Minibinder edits against a halobacterial universal stress protein

A tyrosine on a β-strand near the C-terminus marked the site on the target, a nucleotide-binding universal stress protein of the UspA family from Halobacteria. The starting 65-residue minibinder touched it from both its first strand and its helix. All structures and binding effects here were computed, and would need experiments to confirm them.

Target: MTFVVPFDGSELATAALDRAVTLGDALGEPVVAVSVVRRNDAPYARKKGWLDADEPFDLETIVERLREQVAEAAPDAEFRHTTIGRFTTDSEVARAIRGLTREVDATVVFVGSDNAGRIVSSLSSIGTKVATDVAYDVYIVRS

Starting binder: MSSTILEEFIRADGTVAIILERNDETGRLSVDHVESNIRFDPEEMSEEELKKLATEAFKEFIKKR

In silico complex, binder last:
């Protein structure tokens, strides 16, 4: 049994990671944080805080910054990443996350999402698409 | 009466199993164990205590997988 946390460095993703670690420790289950990086998308990476405003795109830098954020929030969590094309849709990002989720045989996916409704209307576009797979349970953290 | 949902556990079949929420008017927290129709009385409990109850409910659902 493995818990997966889609992670982008946001406060909600960090809260979801913290909750996954708490519940994973209670059950003796490992936690894997997973990140998807769009190749050569420096504007997006700057918006997410993975690059400084004047930094050029560098995949190794972005991955190490995400790894450091995960290690700071959850020292015992495993970190994985994958890269996809620059001009990918949110559906393609969600598919990449679902692929990583299946590779580790995840049973529960923890998603950070803003409150907007009770179930699918409260998730981001990517989180909603990940949450619709019937292969795992979903734990949504909104604060 | 309005409330803010803080956490939800959703089973793979789409069933909402656990809801942790805050009453916006009183600030009181509650945990609903939706499948058993049990509501914990939150009046004397802290957020940490309610999260512990939600954790125990979660462990119960995971054991049944």

Binder L6, E8 and I10 paired through backbone hydrogen bonds with target R142, I140 and V138. The binder's helix set F58 among target F3, L23, L27, V108 and Y139. This design was the first lead.

1. The edits were I5S, E8W and F9N, in the first strand. I5 had rested on target R142, E8 had salt-bridged it, and F9 had covered target D137, V138 and Y139. The resulting mutant was predicted to bind far more loosely than the current lead and was dropped. It could not be placed reliably, so its contacts were unknown. Making two hydrophobic residues polar may have weakened the pairing strand.

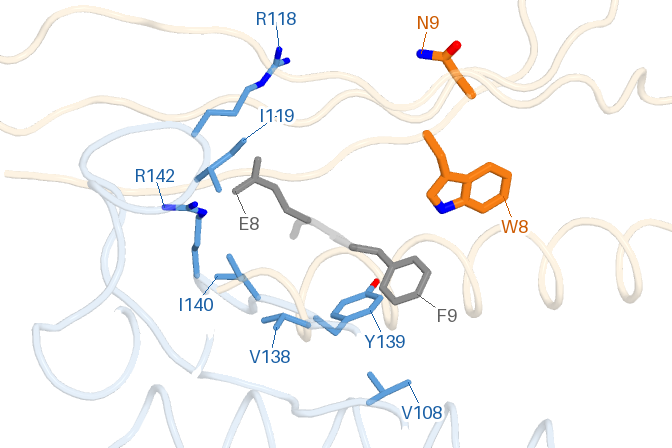
Binder edits E8W and F9N, laid onto the earlier pose, with old side chains gray, new ones orange, and target residues including Y139, I140 and R142 blue. Each close-up shows one of several predicted models, with close polar atoms joined by dashes; some don't hold up in repeat predictions, and the text doesn't count them.

2. A12P, I19E and K51R came together. The backbone of loop residue A12 had hydrogen-bonded to target D137, second-strand I19 had lacked a steady contact, and helix residue K51 had grazed target R19. Against the current lead, the mutant was modelled as weaker and was not kept. P12 only brushed the target, and neither E19 nor R51 engaged it steadily. Proline, lacking an amide hydrogen, could explain the lost bond, though its effect was not isolated.

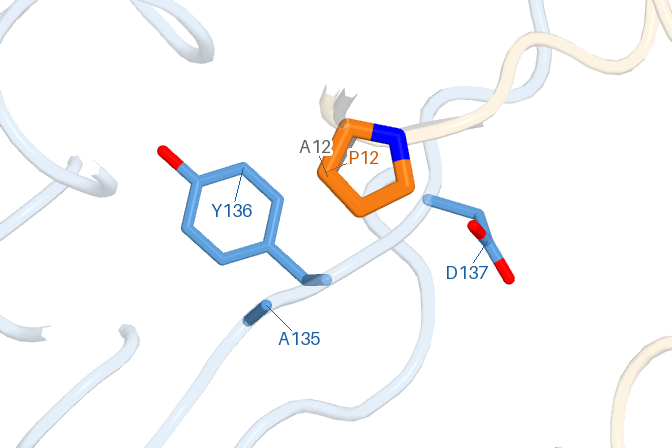
A12P near target A135, Y136 and D137, with the old binder laid onto the new pose.

3. One edit was made, V34G, at a loop position with no lasting target contact. The predicted outcome was improved binding, and the mutant became the current lead. G34 made no steady contact either, so its contacts did not explain the gain. Glycine's backbone freedom may have eased the loop.

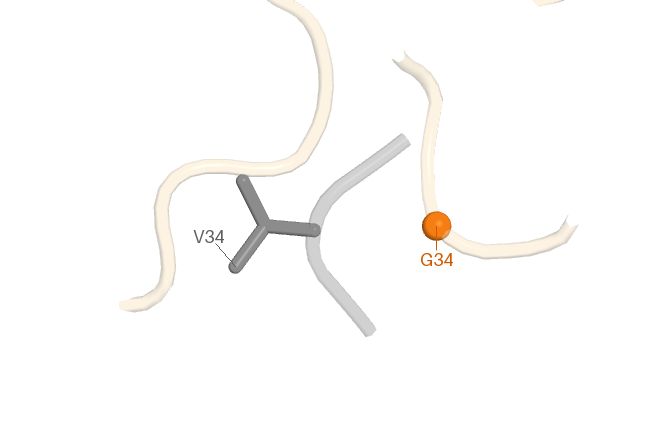
V34G, with no target residue close enough to draw.

4. Under evaluation were I5E, R11W and K51Q. I5 had touched target R142, loop residue R11 had salt-bridged target D137, and K51 had held target R19 by packing and a backbone hydrogen bond. The result was a far looser binder in prediction, and was discarded. E5 gained a salt bridge to R142, W11 lay on D137 without one, and Q51 preserved the R19 contacts. No single cause stood out, though glutamate generally suits a strand less well than isoleucine.

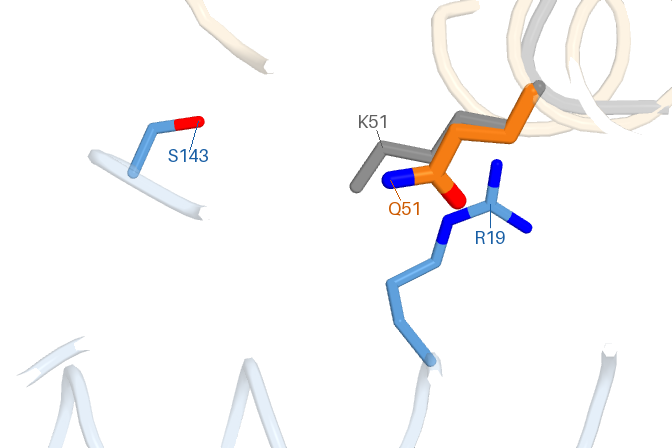
K51Q beside target R19 and S143.

5. F9V shrank the side chain spanning target D137, V138 and Y139. Mutant and current lead were expected to bind about equally, so the lead stayed. V9 touched only Y139, while binder E8 gained packing on target I140. A small, strand-favoring hydrophobic residue appeared sufficient here.

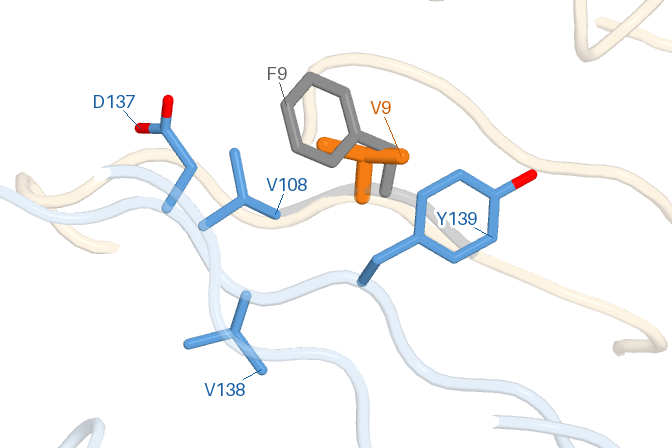
F9V with target V108, D137, V138 and Y139.

6. The binder received I10F, R11Y and K51Q. I10 had paired with the backbone of target V138, R11 had bridged to target D137, and K51 had held target R19. Computed binding declined, and the edits were dropped. F10 kept the pairing and reached target I140, but Y11 scarcely met D137 and Q51 lost the hydrogen bond to R19. The added packing may not have offset the combined disturbances.

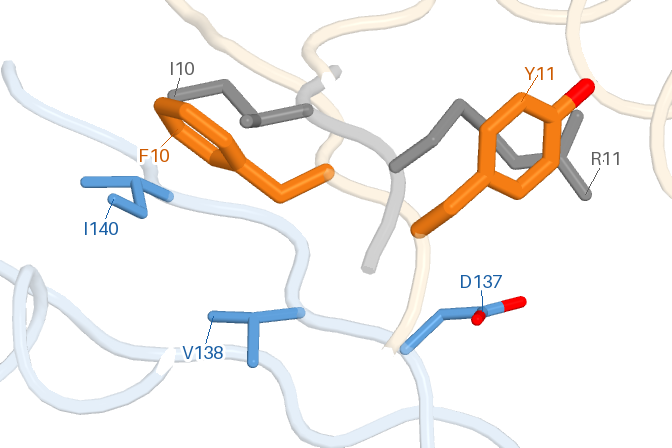
I10F and R11Y with target D137, V138 and I140.

7. This mutant carried L6N, E7W and R11Y. L6 had paired with target R142, E7 had salt-bridged target R19 and hydrogen-bonded to target Y139, and R11 had bridged to target D137. It was predicted to be a much looser binder than the current lead, which stood. N6 added a hydrogen bond to target S143, and Y11 made only glancing contact. W7 packed against target R19, Y139 and V141 without glutamate's polar bonds, and binder K51 let go of R19. Disruption around that arginine was a plausible contributor.

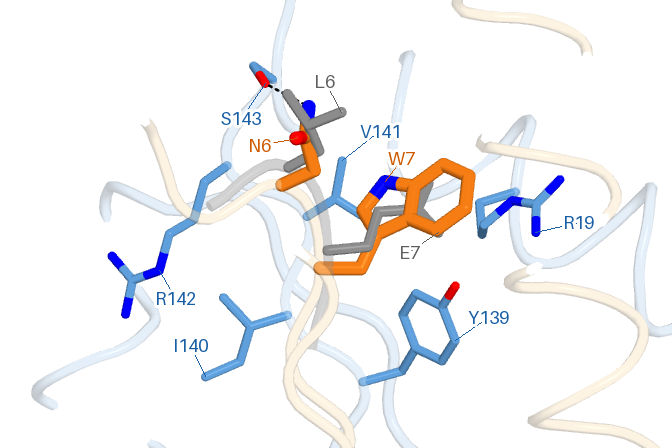
E7W and L6N near target R19, Y139, V141, R142 and S143.

8. I62M altered a helix residue lying against target M1 and L27. Set beside the current lead, the mutant had about the same predicted affinity and was not adopted. M62 kept L27 and exchanged M1 for target V108, apparently an even trade of hydrophobic contacts.

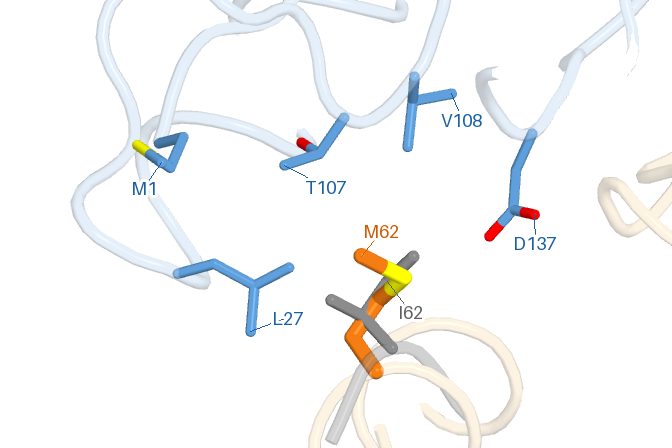
I62M near target M1, L27 and V108.

9. The edit A12S was made where alanine had touched target A135 and Y136 and bonded through its backbone to target D137. The computed outcome was essentially no change, and the lead remained. S12 lost A135 but kept the rest, suggesting that the loop accepted a small polar side chain.

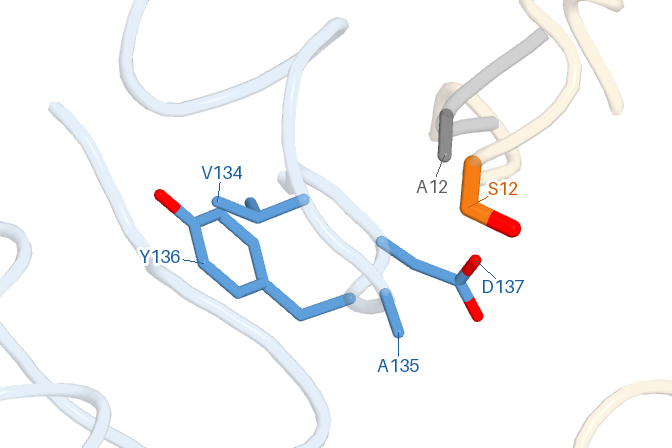
A12S beside target V134, A135, Y136 and D137.

10. R11K was evaluated at the arginine that packed and salt-bridged with target D137. The resulting binder was modelled as about as tight as the current lead and was set aside. K11 hardly reached D137. That bridge therefore seemed dispensable, and its loss alone was unlikely to explain the earlier mutants with aromatic residues here.

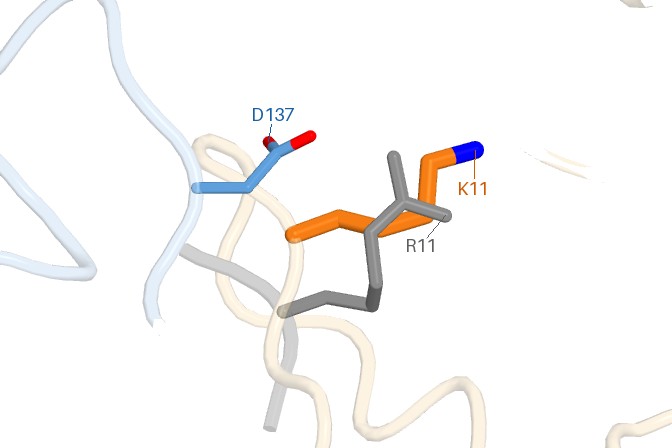
R11K with target D137.

11. L6F, F9G and A12N were combined. L6 had paired with target R142, F9 had covered target D137 through Y139, and A12 had met target A135 through D137. Versus the current lead, the mutant bound far more weakly in prediction and was dropped. F6 kept the pairing and N12 added a hydrogen bond to the backbone of target V134, but G9 retained little contact, and binder K51 and T55 lost their bonds to target R19. Since valine had been tolerated, glycine may have left position 9 too bare and flexible, although it was not tested alone.

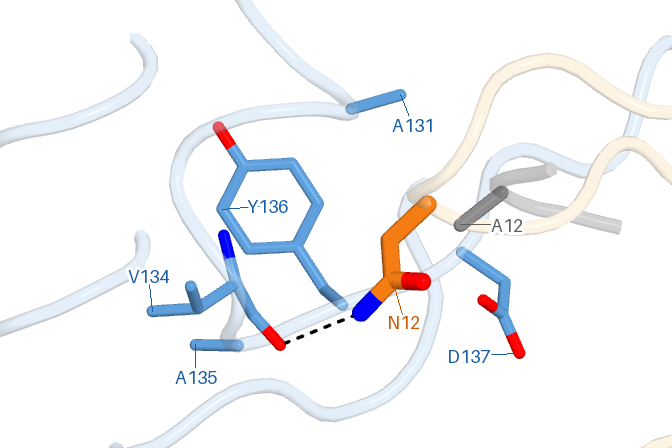
A12N near target V134, A135, Y136 and D137.

12. The edits were E7M, R11Y and A54L. E7 had bonded to target R19 and Y139, helix residue A54 had grazed the same pair, and R11 had bridged to target D137. The outcome was a steep decline in predicted binding, and none was kept. No dependable pose emerged to explain it. Methionine could not have replaced the carboxylate, and leucine might have crowded the same spot.

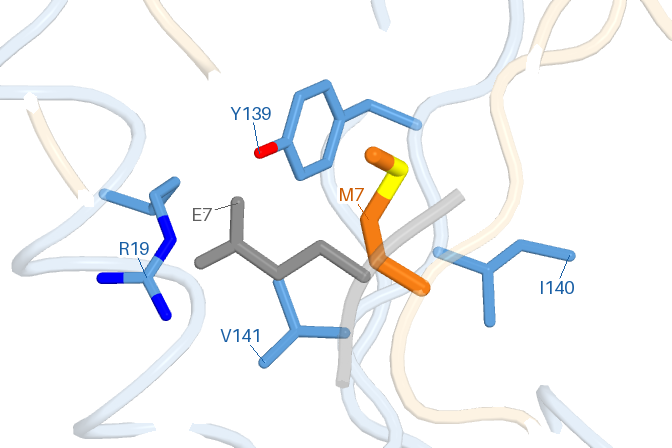
E7M with target R19, Y139, I140 and V141.

13. Next evaluated were E8D, F9I and T55I. E8 had paired with target I140 and bridged to target R142, F9 had covered target D137 through Y139, and helix residue T55 had bonded to target R19 and touched target L23. The mutant was computed to bind more loosely than the current lead and was discarded. D8 kept the bridge, and I9 still met D137 and Y139. I55 spread over target T22, L23 and A26 but had no hydroxyl for R19, and binder E7 and K51 each lost a contact with that arginine. A loosened hold on R19 was again a possible cause.

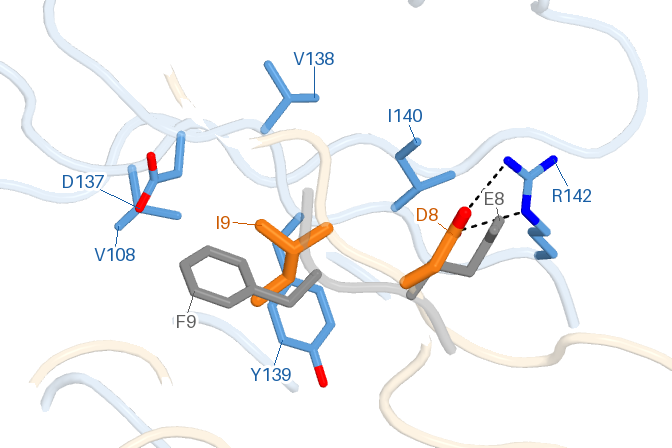
E8D and F9I near target D137, Y139, I140 and R142.

14. K51E reversed the charge of a residue that lay on target R19 and hydrogen-bonded to it through the backbone. Compared with the current lead, the mutant was predicted to be weaker and was not kept. E51 replaced those contacts with a salt bridge to R19. Because binder E7 already paired with that arginine, another acid perhaps added less than the original contacts had supplied.

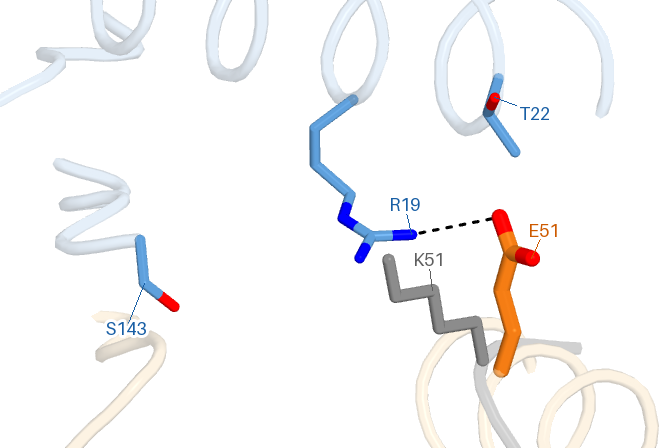
K51E with target R19, T22 and S143.

15. The binder received E8A, F9V and I62R. E8 had paired with target I140 and bridged to target R142, F9 had covered target D137 through Y139, and I62 had touched target M1 and L27. Predicted binding improved, and the mutant became the current lead. A8 gave up the bridge but kept the pairing and packed on I140, V9 met Y139, and R62 salt-bridged target E29. Binder T4, I5 and I10 gained contacts with target R142, A116 and V120, respectively. The strand may have settled more snugly, but this mutant could not show which edit was responsible.

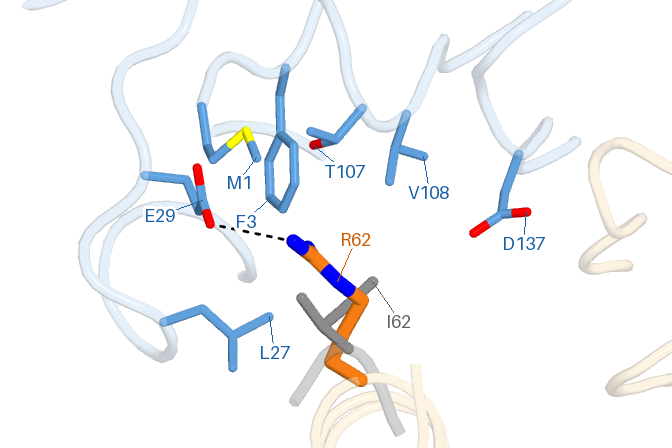
I62R near target M1, L27 and E29.

16. A8E restored glutamate where alanine had paired with and rested on target I140. The resulting binder was predicted to be far looser than the current lead, so alanine stayed. The salt bridge to target R142 returned, but the newly gained contacts of binder T4, I5 and I10 disappeared. This isolated A8 as important in this background, probably because its small side chain let the strand seat against target A116 and V120.

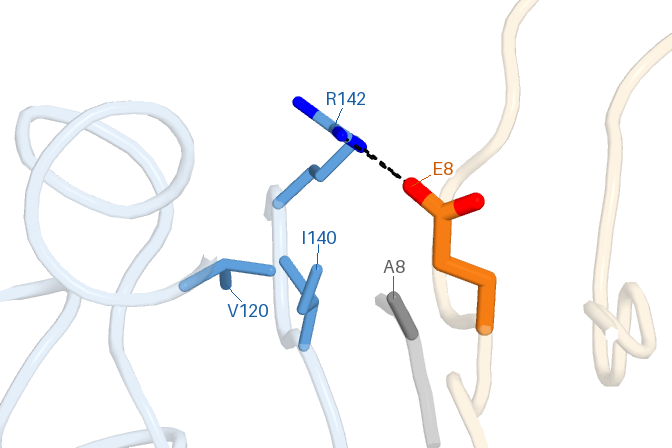
A8E with target V120, I140 and R142.

The best design was mutant 15, which carried E8A, F9V, V34G and I62R and was predicted to bind far better than the start.

Final binder: MSSTILEAVIRADGTVAIILERNDETGRLSVDHGESNIRFDPEEMSEEELKKLATEAFKEFRKKR

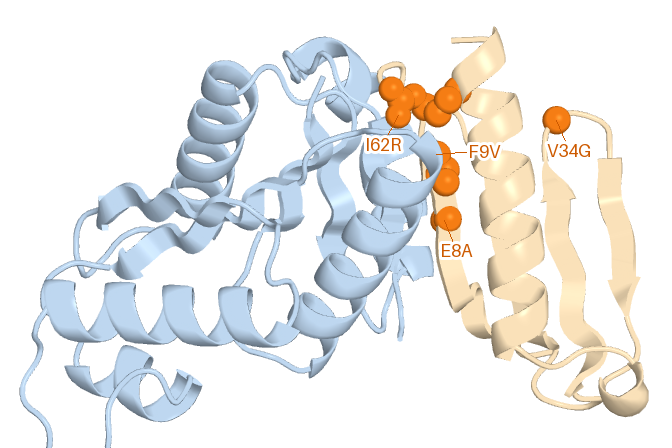
The whole final complex, with the target pale blue, the binder pale orange, and side chains differing from the start as orange spheres.

The predictions favored a binder strand paired through positions 6, 8 and 10 with target R142, I140 and V138. They preferred alanine to glutamate at binder position 8, and accepted phenylalanine or valine at 9 and alanine or serine at 12. Binder E7, K51 and T55 held target R19 through a carboxylate, packing and hydrogen bonds, while the unedited aromatic F58 covered target L23, L27, V108 and Y139. Binder position 62 accommodated isoleucine, methionine or, alongside other edits, arginine, and glycine was favored away from the interface at 34.

The clearest things to avoid were glutamates at binder positions 8 and 51, each of which formed a salt bridge yet lowered predicted affinity. With less certainty, because the edits came in groups, the predictions also disfavored replacing E7, putting glycine or asparagine at 9, aromatic residues at 11, and proline at 12.